How does a binder hold on to a surface where greasy side chains lie right beside charged ones? That was the problem posed by this largely helical site on a DUF86 domain-containing protein from a Chloroflexota bacterium. Its valines, leucines and methionine invited burial, while the aspartates among them needed either water or a polar partner. All structures and outcomes here were computed, so they are predictions of binding and not measurements.

The target sequence was: MTRKRVYTDYLQDIAHYAEKAEQFVAGLDFEHFAANEEKTLAVTHALQIIGEAASHLPASLKQRYPDVSWVDIVGMRNLIVHGYYLVDLEVVWKTVQIDLPPLREVVAKMQRDLEQSDTDA

The starting design, a 92-residue minibinder, was: EEEEEEEEEEEEEMFRILVEILEEFLKEEEEGEGYDFPGLIEELKEIRDDGEFSEDNAEEALEKYLDDEDLINYILAMAYQRRFQEKYERLR

Predicted starting complex, target first:
Amino acid sequence: MTRKRVYTDYLQDIAHYAEKAEQFVAGLDFEHFAANEEKTLAVTHALQIIGEAASHLPASLKQRYPDVSWVDIVGMRNLIVHGYYLVDLEVVWKTVQIDLPPLREVVAKMQRDLEQSDTDA
Amino acid sequence: EEEEEEEEEEEEEMFRILVEILEEFLKEEEEGEGYDFPGLIEELKEIRDDGEFSEDNAEEALEKYLDDEDLINYILAMAYQRRFQEKYERLR
Repeated sequence: MTRKRVYTDYLQDIAHYAEKAEQFVAGLDFEHFAANEEKTLAVTHALQIIGEAASHLPASLKQRYPDVSWVDIVGMRNLIVHGYYLVDLEVVWKTVQIDLPPLREVVAKMQRDLEQSDTDA
Repeated sequence: EEEEEEEEEEEEEMFRILVEILEEFLKEEEEGEGYDFPGLIEELKEIRDDGEFSEDNAEEALEKYLDDEDLINYILAMAYQRRFQEKYERLR
């Protein structure tokens, strides 16, 4: 009964925390980001939430949106879970700068497509 | 099918990286350490050769051979981190 609503919630989490991570680094260069522990912790936490939410999406859904490397999105969560205090902040920085903008575009499309599927029922 | 083939390539990449990390531990292992890194590497190779390599099976093998949760987490974190480092080097 709530399956489509559960996927909507995961997509909302991905969209929300991807936007937050980009906001947390807005206007910074890597050096200032890496020196700000509040920002680095907030961004790694956001990436963990994004990867966790992505792991709950069914493979059949993710297969329809191959422009995002879902394995890498989930893999970032796995990196953080196993040792976030050991993580290379340049990797975190590049994930936010390179991977999050296209993820946000794809998630927005997924949300629109899912809403259209609900109304067709 | 394309995603399944990409997952197999990514699992093979993770296998390669994990084995490389474990081989580095083996080279740097001081006398009397006691961990059977060669046995662990052999088991990972058997899992891969049987077509059963996965993150869960790799972690299970690490737990079987290493009784130190912090060391296991460190090795796994290094493997994922190197995968991302290699990805971003290719994008330069």

Most of the contact came from the binder's fourth helix, which ran from the target's H82 and L86, across L79 and V91, to D72 and D99. A script chose the mutations, and each round was made on, and compared with, the best design so far, the template. Mutations always refer to the binder.

The first round, F84Y, came out behind in the prediction. The phenylalanine had rested against the target's D72, G75, M76 and V91. Tyrosine kept those neighbors, reached L79 and added hydrogen bonds to the backbone of D72 and M76. Perhaps those bonds did not repay the cost of crowding a hydroxyl into this spot and stripping it of water.

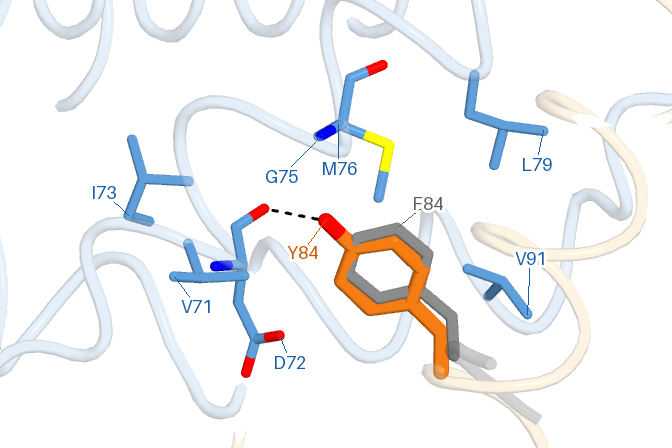
F84Y, with the old side chain in gray, the new one in orange and target residues, including D72, G75, M76, L79 and V91, in blue. Throughout, dashed lines are the polar contacts of just the one model drawn; the discussion ignores those that don't recur across predictions.

Round two paired E3Q with L76M, and predicted affinity stayed about level. Position 3, in the first helix, gave up a hydrogen bond to the backbone of the target's Q63 and leaned on P66 instead, while the methionine lost leucine's contact with H82. The template was unchanged.

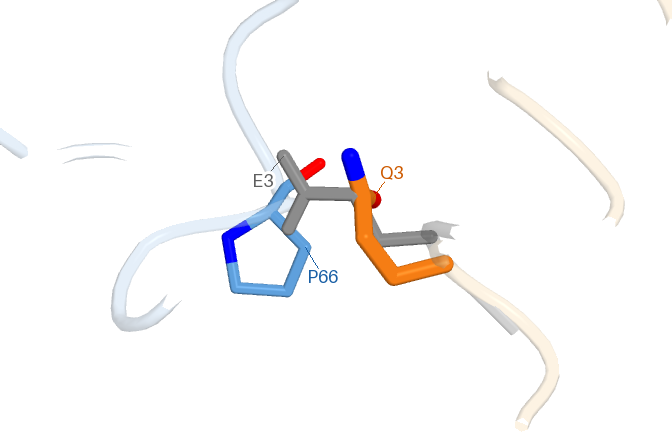
E3Q beside target P66, with the old binder laid onto the new pose.

K87Y, in round three, ranked worse. The lysine had formed salt bridges with the target's D72 and D99, and with tyrosine there was no reliable pose to inspect. A plausible reading is that two carboxylates are better served by a flexible cation than by a neutral ring.

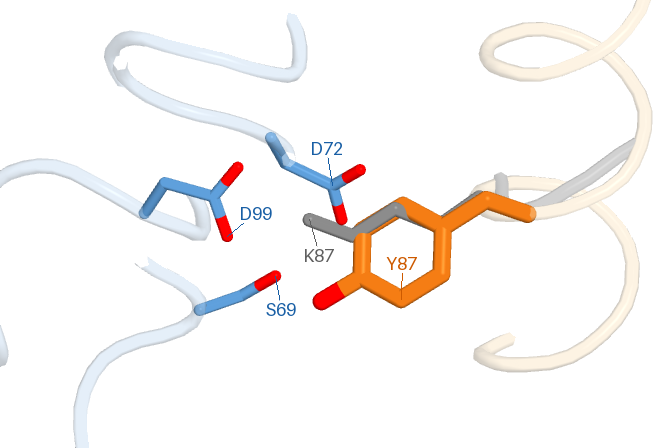
K87Y with target S69, D72 and D99.

Round four, E3D with L76R, made little difference to the ranking and was not kept. The shorter aspartate had no lasting contact with the target, and the arginine only grazed H82. Elsewhere, binder F84 reached target L79, and binder R92 paired with target E90, which may have offset the losses.

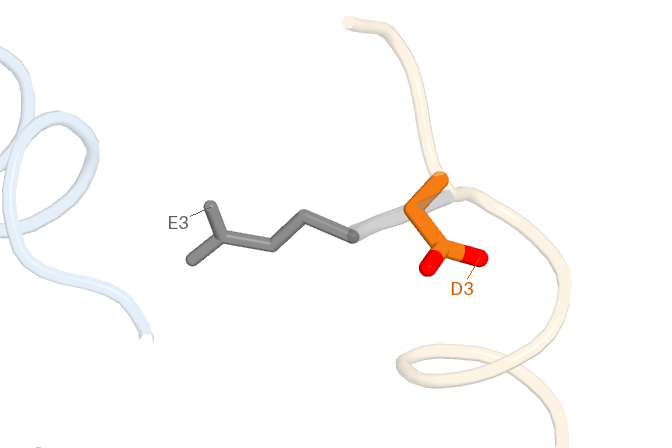
E3D, with the old binder laid onto the new pose and no target residue near enough to draw.

In round five, Q81R with Q85L was disfavored by the calculation. Binder Q81 had nestled against the target's L79, V87 and D88, bonding to the backbone of D88, and binder Q85 had also hydrogen-bonded to D88. The new pose was uncertain, so neither change could be singled out.

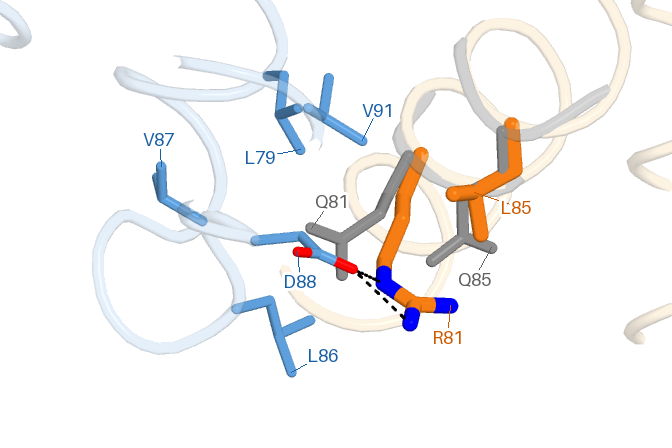
Q81R and Q85L with target L79, L86, V87, D88 and V91.

Round six brought E3Y and I72T, which came out ahead in the prediction and gave a new template. The tyrosine merely brushed the target's Q63, where glutamate had made a hydrogen bond, and position 72 had no stable contact before or after. These contacts did not explain the gain.

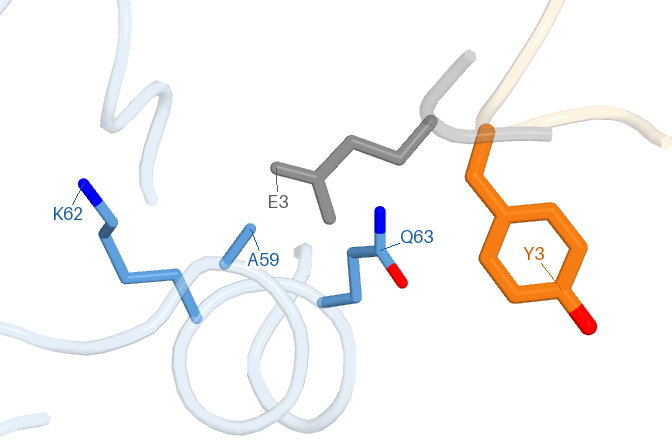
E3Y with target A59, K62 and Q63.

For E10I with Q85N, round seven, predicted affinity was lower. Isoleucine lay on the target's V71 just as glutamate had. Asparagine, one carbon shorter than glutamine, lost the hydrogen bond to target D88, and the neighboring binder Q81 lost a bond it had been making to the backbone of target L86. Reach may therefore have mattered at position 85.

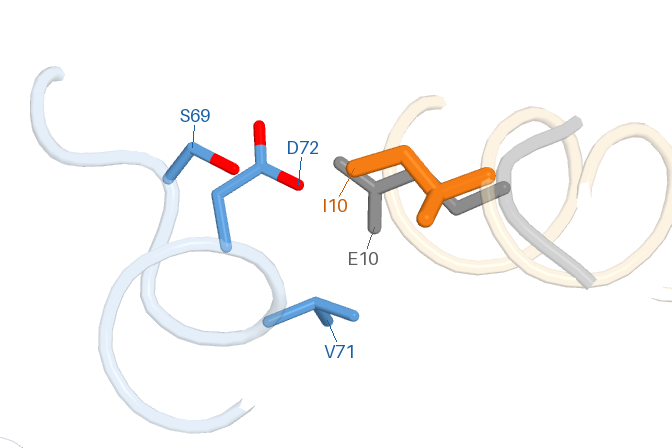
E10I with target S69, V71 and D72.

Round eight combined E55L, L76Y, Q81H and Y88Q, and it ranked far worse. In the template, binder E55 and L76 had met the target's H82, Q81 had bonded to the backbone of L86 and D88, and Y88 had covered V91, K94 and I98 while hydrogen-bonding to T95 and D99. With all four replaced, no dependable pose emerged, and the blame could not be divided.

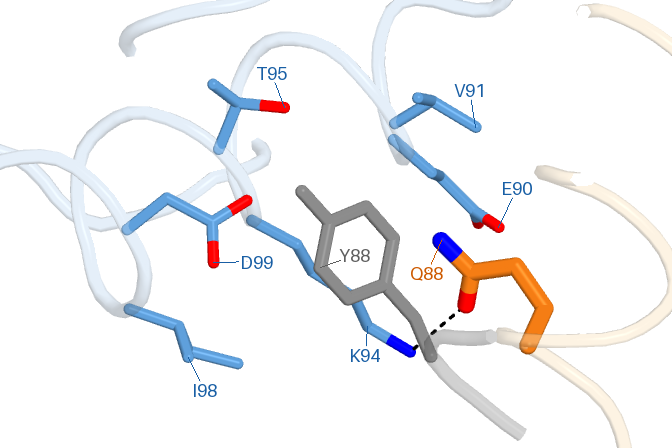
Y88Q with target V91, K94, T95, I98 and D99.

The calculation favored round nine's Y74K, and it joined the template. Both side chains lay against the target's L86, so the contacts offered no clear reason. Lysine's hydrocarbon stem can cover a leucine while its charge stays in water, and that charge may have suited such an acidic binder.

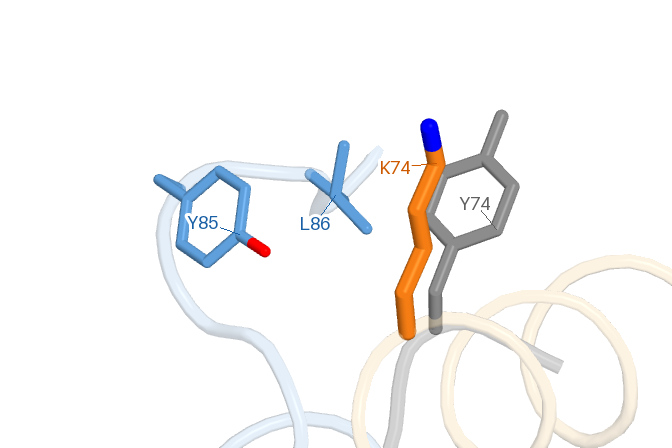
Y74K with target Y85 and L86.

Round ten, Q81T with K87Y, fell far behind in the prediction. Threonine hardly reached the target's L79, D88 and V91 and made neither of glutamine's backbone bonds. The tyrosine still lay against target D72, but both salt bridges were gone. Binder E6 also lost a hydrogen bond to target S69.

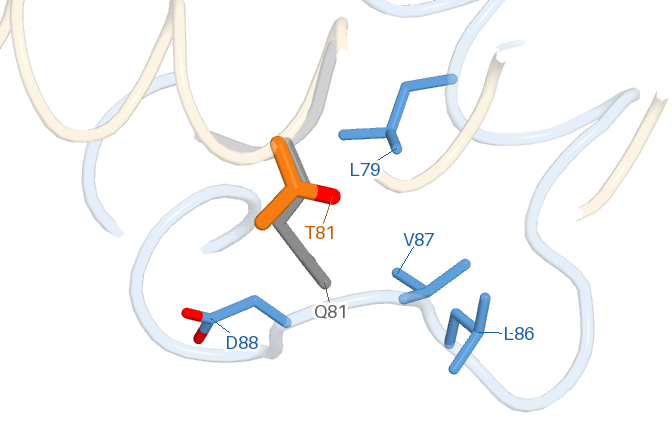
Q81T with target L79, L86, V87 and D88.

Q81L alone, in round eleven, was expected to reduce affinity greatly. Leucine packed against the target's L79 and V91 but had no amide to offer the backbone of L86 and D88. Binder Y3, E6 and K74 lost contacts too. This single change suggested that glutamine's hydrogen bonds helped to seat the whole binder, and that greasy contact was no substitute.

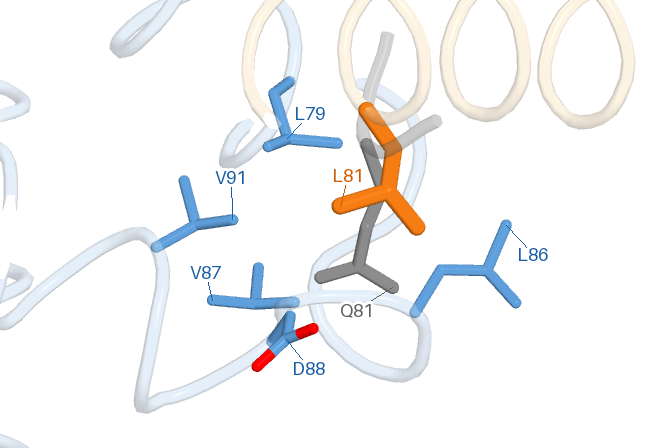
Q81L with target L79, L86, V87, D88 and V91.

Round twelve, K74Y with Y88H, ranked much worse. Position 74 returned to the less favored tyrosine, still on the target's L86. Histidine kept tyrosine's packing partners and the bond to target D99, but not the bond to T95, and binder E6 and E55 each lost a hydrogen bond. The smaller ring may have fitted less well, though the reversal at 74 probably contributed.

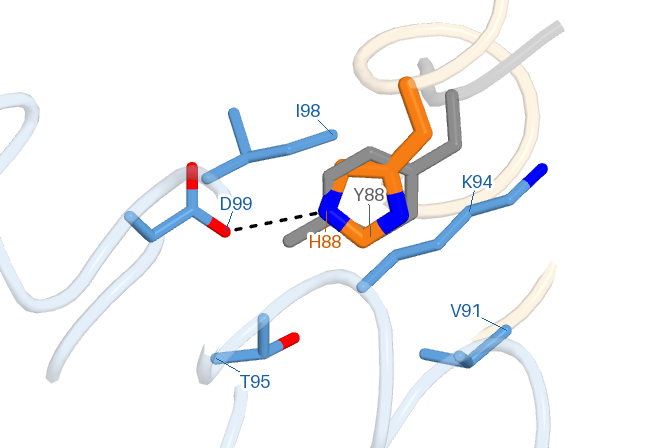
Y88H with target V91, K94, T95, I98 and D99.

With E10L and Q81D in round thirteen, predicted affinity was far lower. Leucine preserved the contact with the target's V71. Aspartate, however, lost glutamine's packing and backbone bonds and put a negative charge near target D88, making it the likelier cause.

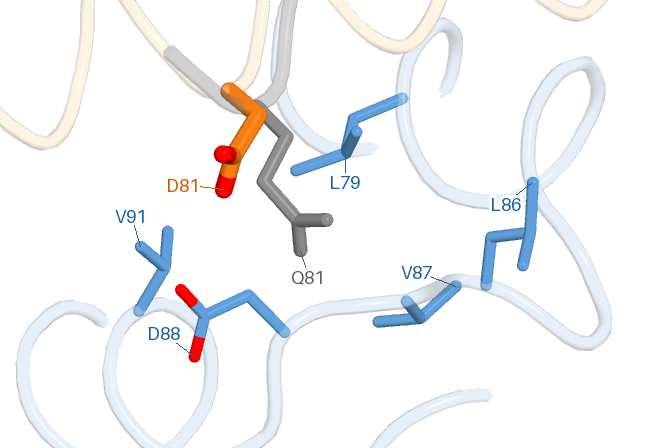
Q81D with target L79, L86, V87, D88 and V91.

Round fourteen made E2N, E59L, R83F and Y88F, and the set came out behind in the prediction. Positions 2 and 59 lost only faint contacts with the target's P66 and H82. Binder F83 could not replace arginine's salt bridge to target D72, and binder F88 kept the packing but, lacking a hydroxyl, dropped the bonds to T95 and D99. Either polar loss could have mattered.

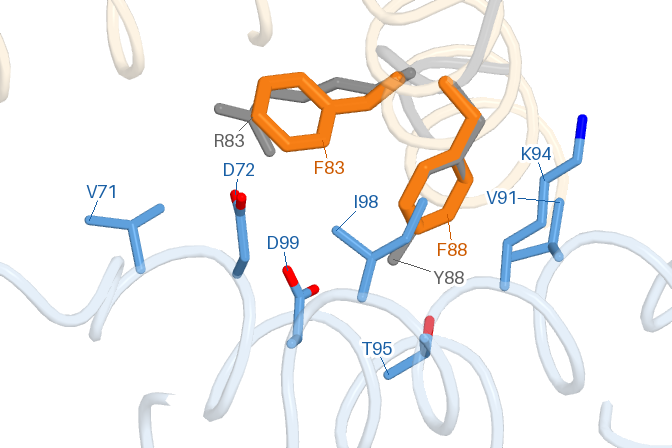
Y88F and R83F with target D72, V91, K94, T95, I98 and D99.

In round fifteen, E1M with R92Q ranked better and became the template. These terminal positions went from no steady contact to light touches on the target's P66 and K94, respectively, too little to explain the result. Removing a positive charge near K94 might have helped.

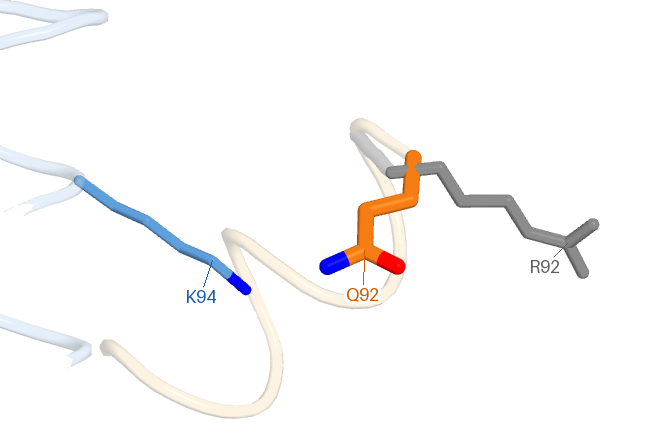
R92Q with target K94.

Round sixteen, with E4Q, E10Q, R83S and Q85M, was strongly disfavored by the calculation. Position 10 still rested on the target's V71, but three polar links disappeared: binder E4 to target Q63, R83 to D72, and Q85 to D88. Their combined loss was a reasonable, if unproven, explanation.

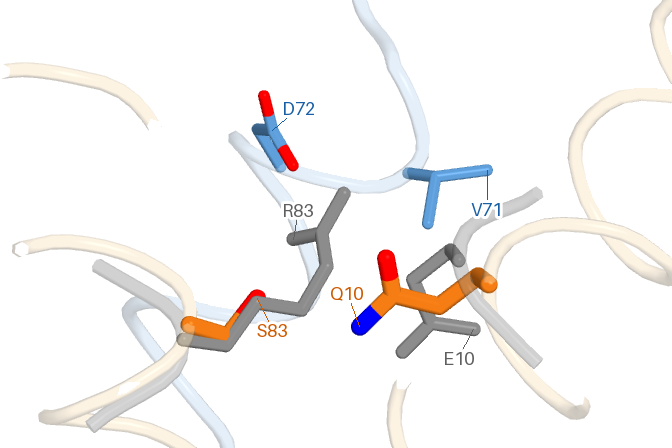
E10Q and R83S with target V71 and D72.

Round seventeen introduced E7K, R48H, N73S and L76M, which together were expected to enhance affinity and were carried forward. Position 7 still skimmed the target's V71, and position 48 made no steady contact. Around target H82, serine gave up asparagine's hydrogen bond, methionine packed as leucine had, and binder E59 took over hydrogen bonding from E55. Binder E55 and Y80 also let go of target N78. No single mutation could claim the gain.

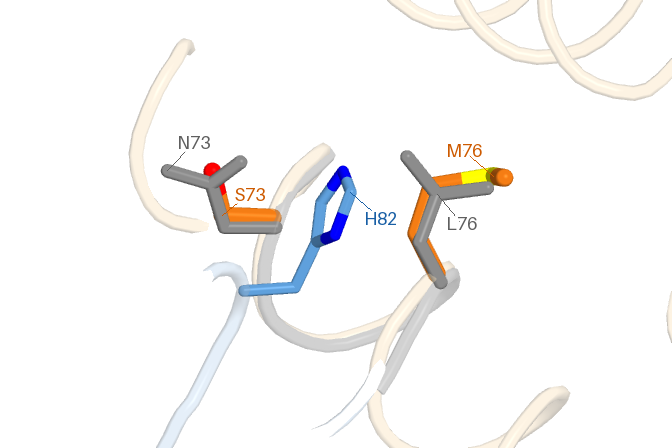
N73S and L76M with target H82.

In round eighteen, E2T, E4Q, E6W and Q81S ranked far worse. Threonine lost a hydrogen bond to the target's Q63, position 4 lost a faint touch there, and tryptophan left S69 and V71 for P66. Serine, presumably too short, made neither backbone bond at position 81, and binder Q85 lost its bond to target D88.

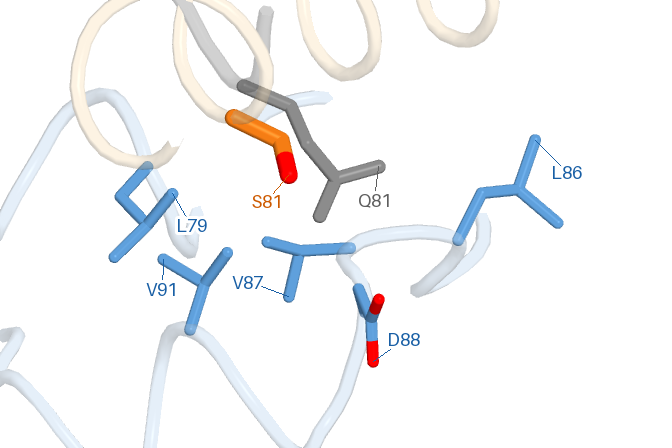
Q81S with target L79, L86, V87, D88 and V91.

The best design was therefore that of round seventeen, which carried E1M, E3Y, E7K, R48H, I72T, N73S, Y74K, L76M and R92Q. It ranked far better than the start, with a confidently predicted interface in which binder Y3 now packed against the target's A59, K62, Q63, W70 and V71.

Its sequence was: MEYEEEKEEEEEEMFRILVEILEEFLKEEEEGEGYDFPGLIEELKEIHDDGEFSEDNAEEALEKYLDDEDLTSKIMAMAYQRRFQEKYERLQ

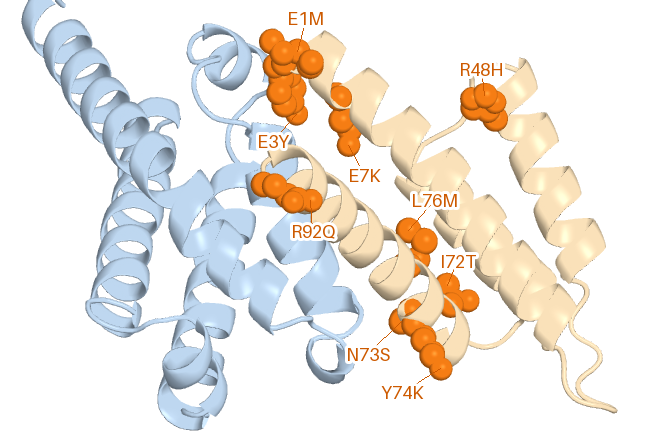
The final complex, with the target in pale blue, the binder in pale orange and side chains that differ from the start as orange spheres.

So what did this target want? The predictions favored keeping the core of the binder's fourth helix intact. Single mutations supported glutamine at 81, bonding to the backbone of target L86 and D88; phenylalanine at 84, over G75, M76 and V91; lysine at 87, between D72 and D99; and lysine over tyrosine at 74, beside L86. Evidence from combined mutations pointed, less firmly, to arginine at 83 for D72, glutamine at 85 for D88, and tyrosine at 88, with its ring on V91 and I98 and its hydroxyl bonding to T95 and D99.

The predictions left more freedom at the chain ends and around target H82. What they disfavored was adding a hydroxyl at 84, placing a greasy, short or acidic side chain at 81, and trading the polar partners of the target's aspartates for hydrophobic bulk.